# Shaping a Minibinder for a Putative Serine Acetyltransferase

An aspartate sits in a loop of a putative serine acetyltransferase from Actinomycetes, where its negative charge meets a lysine and an arginine from a 72-residue minibinder. The binder addresses this mostly loop-built site through its first and second helices.

Target sequence: MSSFFSTLTRDLGARSLPGVLAQAATVRGIATVLLRIEQAIGAKFPPIASVIKQFNHLLTGADIAWQASIGPGLTLFHPTGVVIGPFVTIGDDVQIQQGVTLEGPGFDIAKGEYAPSPVLGDRVRLGAGAKITGPLALGDGVTVGTNSVVTKDVPSHTTVVGVPARPVGSRTTDDDDALGAAER

Starting binder: SPRADSVISILGLMLEGAERAEATLSPDEVEQKLGRYEKVLARLRPSSPEARRLYDELAARIEEGLAARRAQ

Structure prediction before any mutation:
């Protein structure tokens, strides 16, 4: 029973139709519903999906391409300023805070195609303002700290923080100094 | 590119994780995951012989898994 409704119940954390409808009345619920609609119709009706994407962006602040592939259980805690570009791939049960950017290098005119975009596994948690740009992979269970900039692939079950983001628990003397300063 | 090579490697680990979780996922969920990985792989270009071999292996595993789901 993996369907549009089943996906929405997982996204919105609801167990029943009335619960889905109640959550869908919130701004984050509206963002999620419009996203799932645009993705459901995107391949068949690209211009209509693009209009729905634009409407979602204007209404909720979430700018999410219908060409992105996003598994069930997506949580947009705060849709404002979320950017997810075309052909970004996101697994199941991913959590995204406000201001997160997931975007590839864009359309490559010389090749006539989009350059490779970020790939995220399941159960990834992205802190507010995290930037993941370019062809990067985040394995399953990765956590990215608030305002962190990811510049390298991140193995499964790793927490990374900072600019540039580094694994927590991978320390040198310089890392200790930088960590103390960043706490403010 | 070398970045594509490392993405291919991590995708391999993610596919192994999805294969372990197969018993806990519905057939539709498994097909959706495999379809996502297929689309990712289609957009990557391995640059080393090692990455090419892994690429070909992953593509074959994904195709076999999708074919198995259609047969059921």
């Amino acid at each position: 029973m993996s369907s549009f409704f089943s996906t929405l119940t997982r996204d919105l954390g609801a167990r029943s139709l009335p619960g889905v409808l109640a959550q869908a009345a919130t701004v984050r619920g509206i963002a999620t519903v419009l996203l799932r609609i645009e993705q459901a119709i995107g391949a068949k009706f690209p211009p209509i999906a693009s209009v729905i994407k634009q409407f979602n962006h204007l209404l909720t602040g979430a700018d999410i391409a219908w060409q992105a592939s996003i598994g069930p259980g997506l949580t947009l805690f705060h849709p404002t300023g979320v950017v997810i570009g075309p052909f970004v791939t996101i697994g199941d049960d991913v959590q995204i805070q406000q201001g997160v950017t997931l975007e590839g290098p864009g359309f490559d005119i010389a090749k006539g195609e989009y350059a490779p975009s970020p790939v995220l596994g399941d159960r990834v948690r992205l802190g507010a303002g995290a930037k993941i740009t370019g062809p990067l992979a985040l394995g399953d269970g990765v956590t990215v700290g608030t305002n962190s900039v990811v510049t390298k692939d991140v193995p499964s079950h790793t927490t990374v923080v900072g600019v540039p983001a580094r694994p927590v628990g991978s320390r040198t003397t310089d890392d200790d100094d930088a960590l103390g300063a960043a706490e403010r | 590119s070398p970045r594509a090579d490392s993405v291919i490697s991590i995708l391999g680990l993610m596919l192994e994780g999805a294969e372990r979780a197969e018993a806990t996922l519905s057939p539709d969920e498994v097909e959706q995951k495999l379809g996502r990985y297929e689309k990712v792989l289609a957009r990557l270009r391995p640059s080393s012989p090692e990455a090419r071999r892994l690429y070909d292996e992953l593509a074959a595993r994904i195709e076999e898994g999708l074919a198995a789901r259609r047969a059921q």

All structures and binding outcomes here are computed predictions, and experiments might disagree. Each design makes replacements in the template, the best binder so far.

## Design 1: V40→A

V40, in the binder's second helix, rests against target T89 and V119. The takeaway for V40→A is that predicted binding improves, and this design becomes the template.

Alanine keeps both partners, while binder R36 moves from target T89 to G71. The smaller side chain may let the helix settle more comfortably.

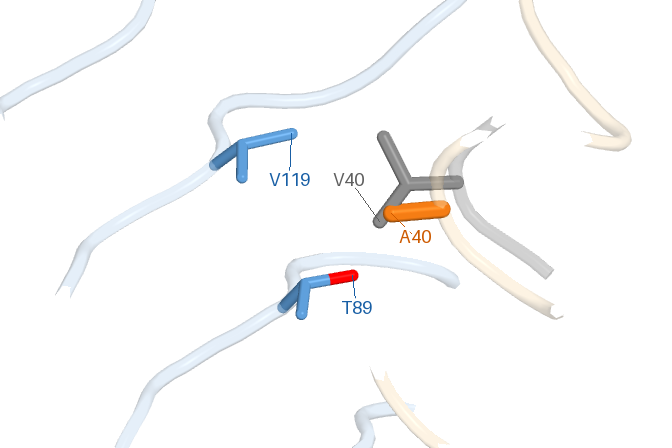
V40→A beside target T89 and V119, with the old side chain gray, the new one orange and target residues blue. Dashes in these pictures mark polar contacts in a single prediction; the text goes by what most predictions agree on, which may be fewer bonds.

## Design 2: R3→Y and R43→Q

The binder is altered by R3→Y in the first helix and R43→Q in the second, where the arginines touch target P135 and F87, respectively. Its modelled grip loosens, and the template stays.

Y3 only grazes target P135. Q43 leaves F87 for target P116 and a hydrogen bond to the S117 backbone. Losing the aromatic partner may be costly, but the replacements cannot be judged separately.

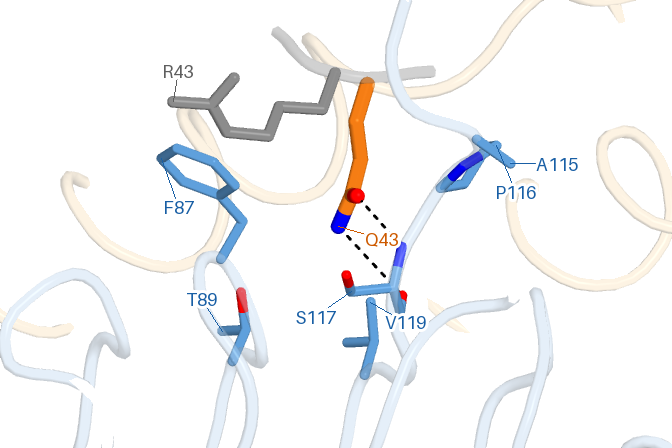
R43→Q with target F87, P116 and S117.

## Design 3: R36→S

R36, in the second helix, lies against target S69 and G71 and forms a salt bridge with the loop aspartate, D92. R36→S is predicted to make the binder far inferior to the template and is discarded.

No reliable bound arrangement emerges. Serine is short and uncharged, so it presumably cannot preserve the link to D92.

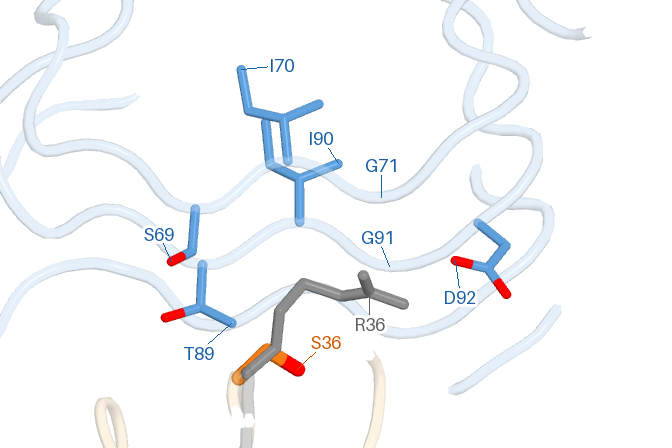
R36→S laid onto the earlier design's pose, near target S69, G71 and D92.

## Design 4: P2→S and R3→Y

Binder P2, in the opening loop, has no lasting target contact, while R3 touches target P135. With P2→S and R3→Y, predicted binding improves greatly, and both join A40 in the template.

The binder shifts, setting Y3 against target A115, P116 and P135. Binder S6 trades its hydrogen bond with target D153 for one to the P135 backbone, and binder S9 takes up D153. Binder V7 leaves target L136 and A137. Aromatic rings fit well against prolines, which may explain the gain. Yet Y3 does not find this seat in design 2, so its context seems to matter, and neither replacement earns sole credit.

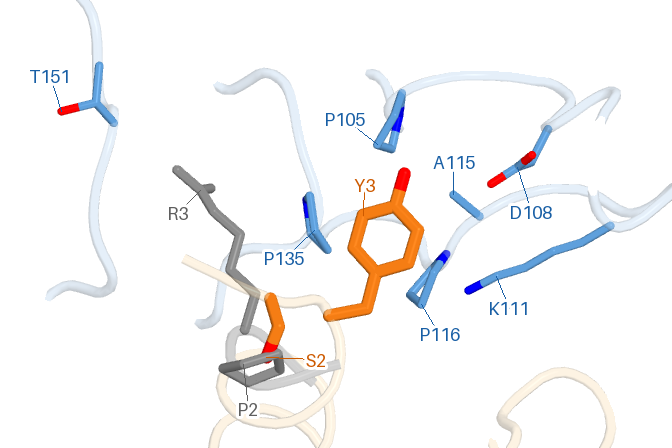
P2→S and R3→Y with target A115, P116 and P135.

## Design 5: L25→E

L25→E alters a binder loop residue that just brushes target D92. The computed grip becomes much looser, so the template keeps leucine.

Glutamate puts a negative charge near D92, making repulsion the likely cause.

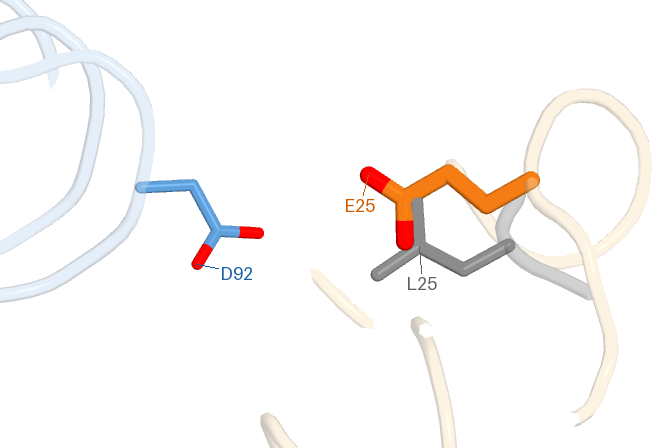
L25→E beside target D92.

## Design 6: E29→F and L44→F

E29, in the second helix, forms a salt bridge with target R10, and L44, in the following loop, contacts target P116. E29→F and L44→F yield a binder expected to fall far below the template, and neither is kept.

F29 meets target S6, R10 and P72, while F44 meets target P116 and V119. The binder shifts, drawing Y3 off target A115 and P116. The added nonpolar contact apparently cannot repay this loss and that of the salt bridge.

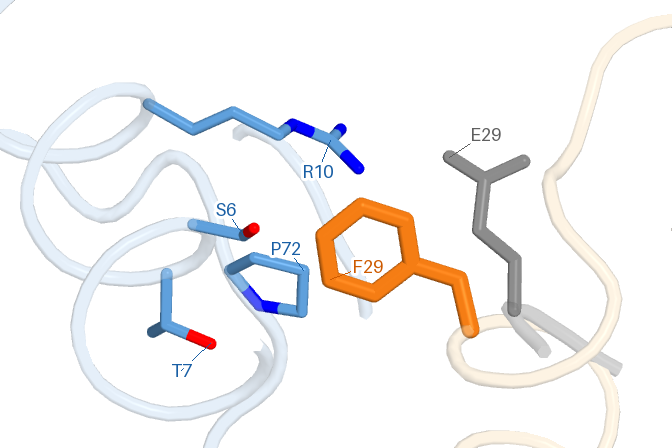
E29→F among target S6, T7, R10 and P72.

## Design 7: L34→F

L34, in the second helix, makes no sustained contact with the target. The takeaway for L34→F is that predicted binding deteriorates sharply, leaving the template unchanged.

F34 does not engage the target either, yet the binder moves. Its Y3 leaves target A115 and P116, and its S6 loses the bond to target P135. The larger ring may disturb the binder's internal packing.

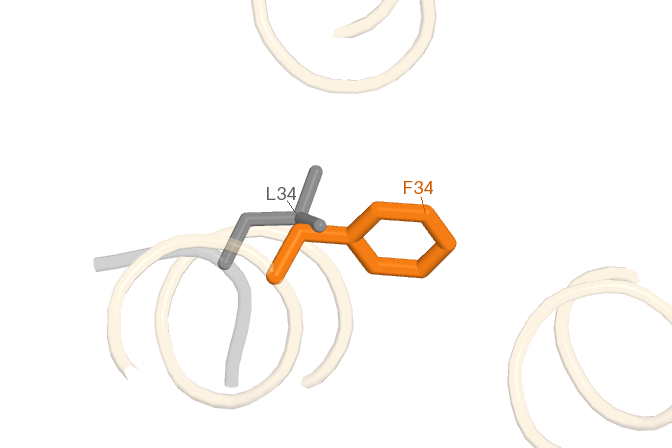
L34→F, with no target residue close enough to be drawn.

## Design 8: S9→M and K39→Y

The binder is altered by S9→M in the first helix and K39→Y in the second. S9 hydrogen-bonds to target D153, and K39 skims target S69. The modelled grip loosens greatly, and both replacements are dropped.

M9 finds no stable partner. Y39 bonds to the backbone of target Q67 and lies against S69 and F87, but the binder shifts and Y3 loses target A115 and P116. These losses, with that of the serine's bond, plausibly outweigh the gains.

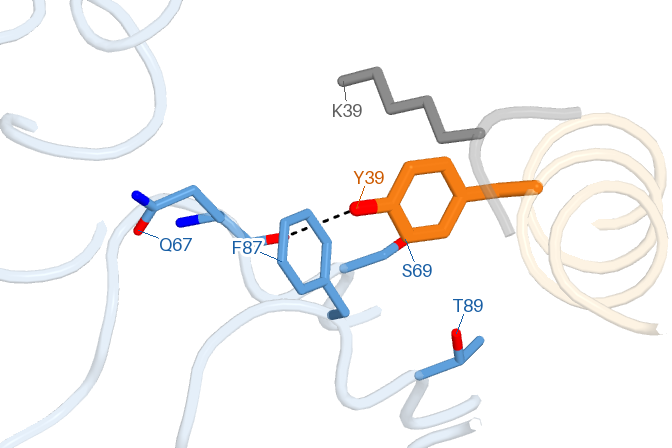
K39→Y with target Q67, S69, F87 and T89.

## Design 9: I10→M

I10, in the binder's first helix, leans on target V119. I10→M is predicted to make the binder inferior to the template, so isoleucine stays.

M10 contacts target A137 instead, and the repositioned binder loses the contact of Y3 with target A115 and of its S6 with target P135. Branched isoleucine may hold this alignment better than flexible methionine.

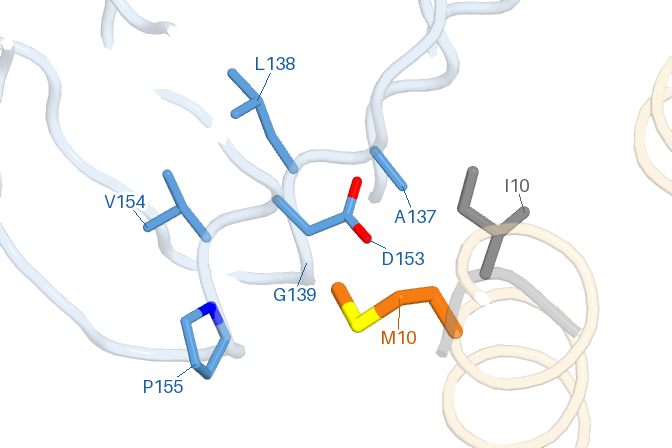
I10→M near target A137 and D153, with the old binder laid onto the new pose.

## Design 10: K33→R

K33, in the second helix, forms salt bridges with target D92 and D122. With K33→R, computed binding deteriorates severely, and the template retains lysine.

The binder cannot be placed with confidence, so contacts offer no explanation. Because the charge is conserved, arginine's longer reach or broader tip may be responsible.

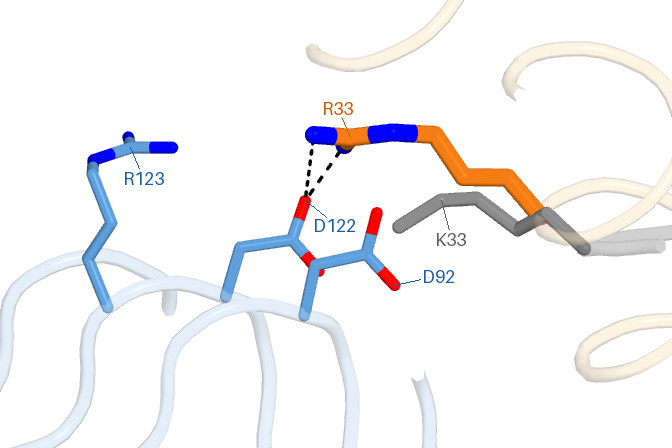
K33→R with target D92, D122 and R123.

## Design 11: Q32→Y

Q32→Y alters a second-helix residue in slight contact with target S3 and T7. The predicted grip is far weaker, and the replacement is set aside.

The bound arrangement is uncertain. A rigid ring might crowd this edge of the site, though no dependable contacts confirm it.

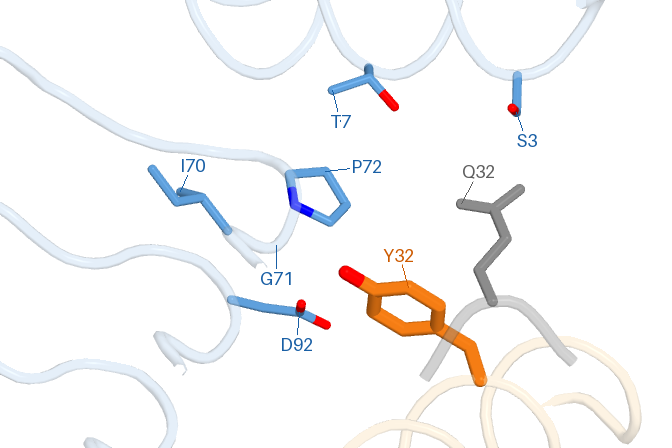
Q32→Y near target S3, T7 and P72.

## Design 12: R43→V and L44→Q

At the end of the second helix, binder R43 and L44 rest on target F87 and P116, respectively. R43→V and L44→Q make the binder far inferior in predicted binding, and the template stands.

V43 still reaches F87, but Q44 hardly meets P116. Binder V7 and Y37 gain contacts with target P116 and T89, respectively. Polar glutamine probably covers proline less well than leucine does, although the valine may share the blame.

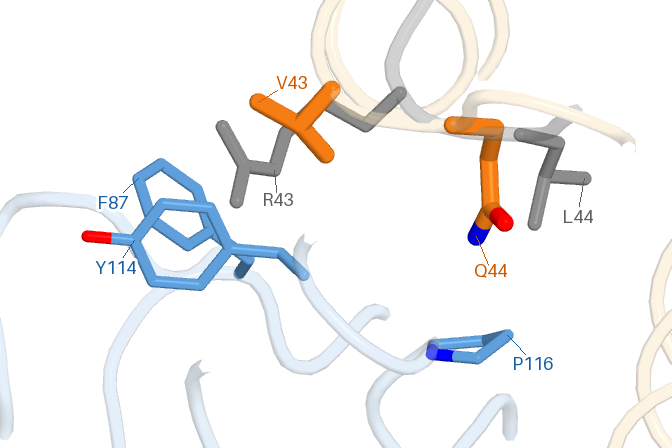
R43→V and L44→Q with target F87, Y114 and P116.

## Design 13: V7→I and L13→I

In the first helix, V7 lightly touches target P116, while L13 nestles against target V119, L120 and A137. The takeaway for V7→I with L13→I is a steep decline in predicted binding, and neither carries forward.

I7 engages target V119, P135, L136 and A137, but I13 merely grazes target S156. As the binder shifts, its S6 and S9 lose their respective bonds to target P135 and D153. Nonpolar shape, and not just nonpolar character, seems to position this helix.

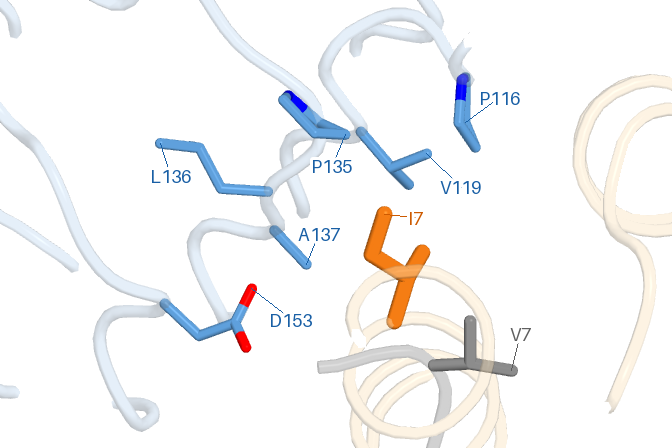
V7→I near target V119, P135, L136 and A137, with the old binder laid onto the new pose.

## Design 14: Q32→H and R43→Q

The second helix is altered by Q32→H and R43→Q, where Q32 brushes target S3 and T7 and R43 lies against target F87. The modelled grip slackens greatly, and the template is retained.

No trustworthy placement is available to explain why. Each position also figures in other unfavorable designs, so either replacement could contribute.

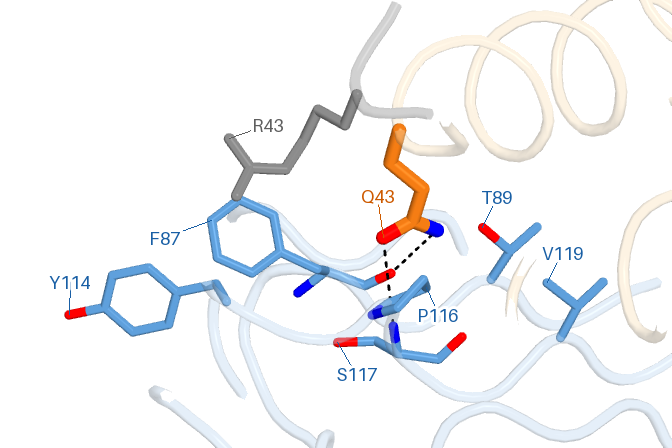
R43→Q with target F87, Y114 and P116.

## Design 15: Y3→E

Binder Y3 sits against target A115, P116 and P135. Y3→E is expected to leave the binder far inferior to the template, so tyrosine remains.

E3 keeps only P135. The binder shifts, its S6 returns to target D153, and its S9 loses that partner. This single replacement supports the inference that the ring anchors the first helix, although the new negative charge may also hurt.

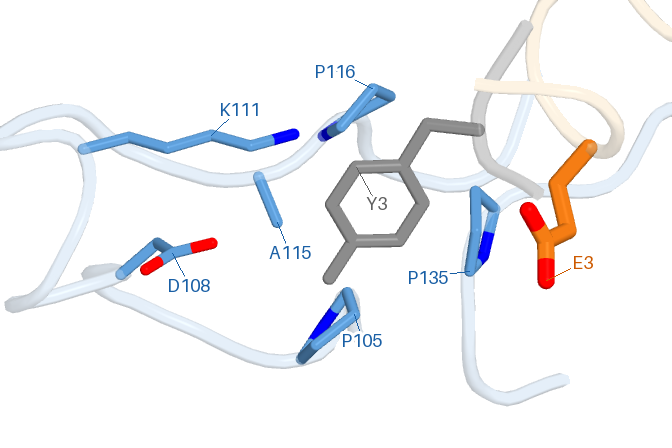
Y3→E with target A115, P116 and P135.

## Design 16: L25→F

Binder loop residue L25 makes only glancing contact with target D92. With L25→F, predicted binding deteriorates markedly, and the template is unchanged.

F25 has no persistent target partner, but the binder moves, separating Y3 from target A115 and its S6 from target P135. The effect appears indirect, perhaps through the loop's influence on the helices, which could also contribute with glutamate here.

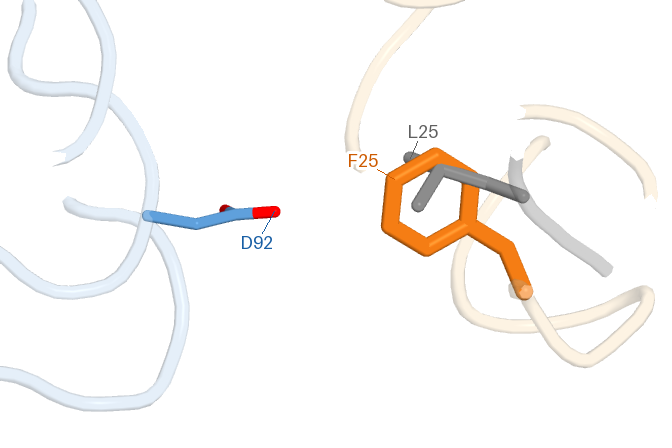
L25→F beside target D92.

## What the target wants from a binder

Design 4 is the best overall. It carries P2→S, R3→Y and V40→A, has a confidently modelled interface, and is predicted to bind far better than the start.

Final binder: SSYADSVISILGLMLEGAERAEATLSPDEVEQKLGRYEKALARLRPSSPEARRLYDELAARIEEGLAARRAQ

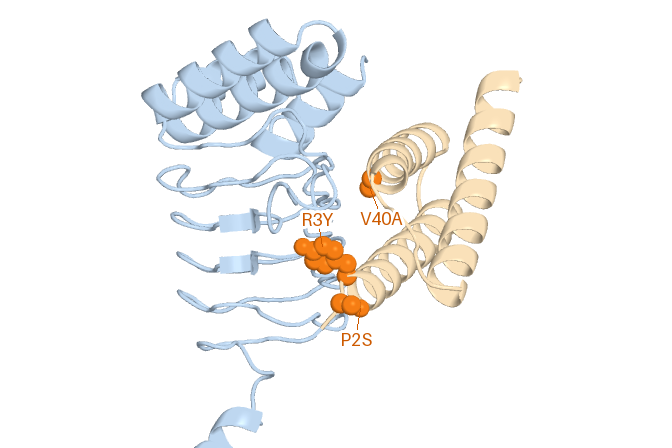
The whole final complex, with the target pale blue, the binder pale orange and side chains that differ from the start as orange spheres.

Along the binder's first helix, the predictions favor tyrosine at position 3, in the company of S2, against target A115, P116 and P135. Small hydroxyl side chains at 6 and 9 bond to the target's P135 backbone and D153. Isoleucine at 10 and leucine at 13 cover the nonpolar patch around target V119, and binder R20, which is never varied, pairs with target D140.

Along the second helix, they favor complementary charges: glutamate at 29 for target R10, lysine at 33 for target D92 and D122, and arginine at 36 for D92. Alanine is preferred to valine at 40, while arginine at 43 and leucine at 44 cover target F87 and P116.

The predictions argue against negative charge near target D92, aromatic bulk at binder positions 25, 32 and 34, and the assumption that a conservative replacement is harmless. They also disfavor new contacts that come at the price of displacing the first helix from the target's prolines.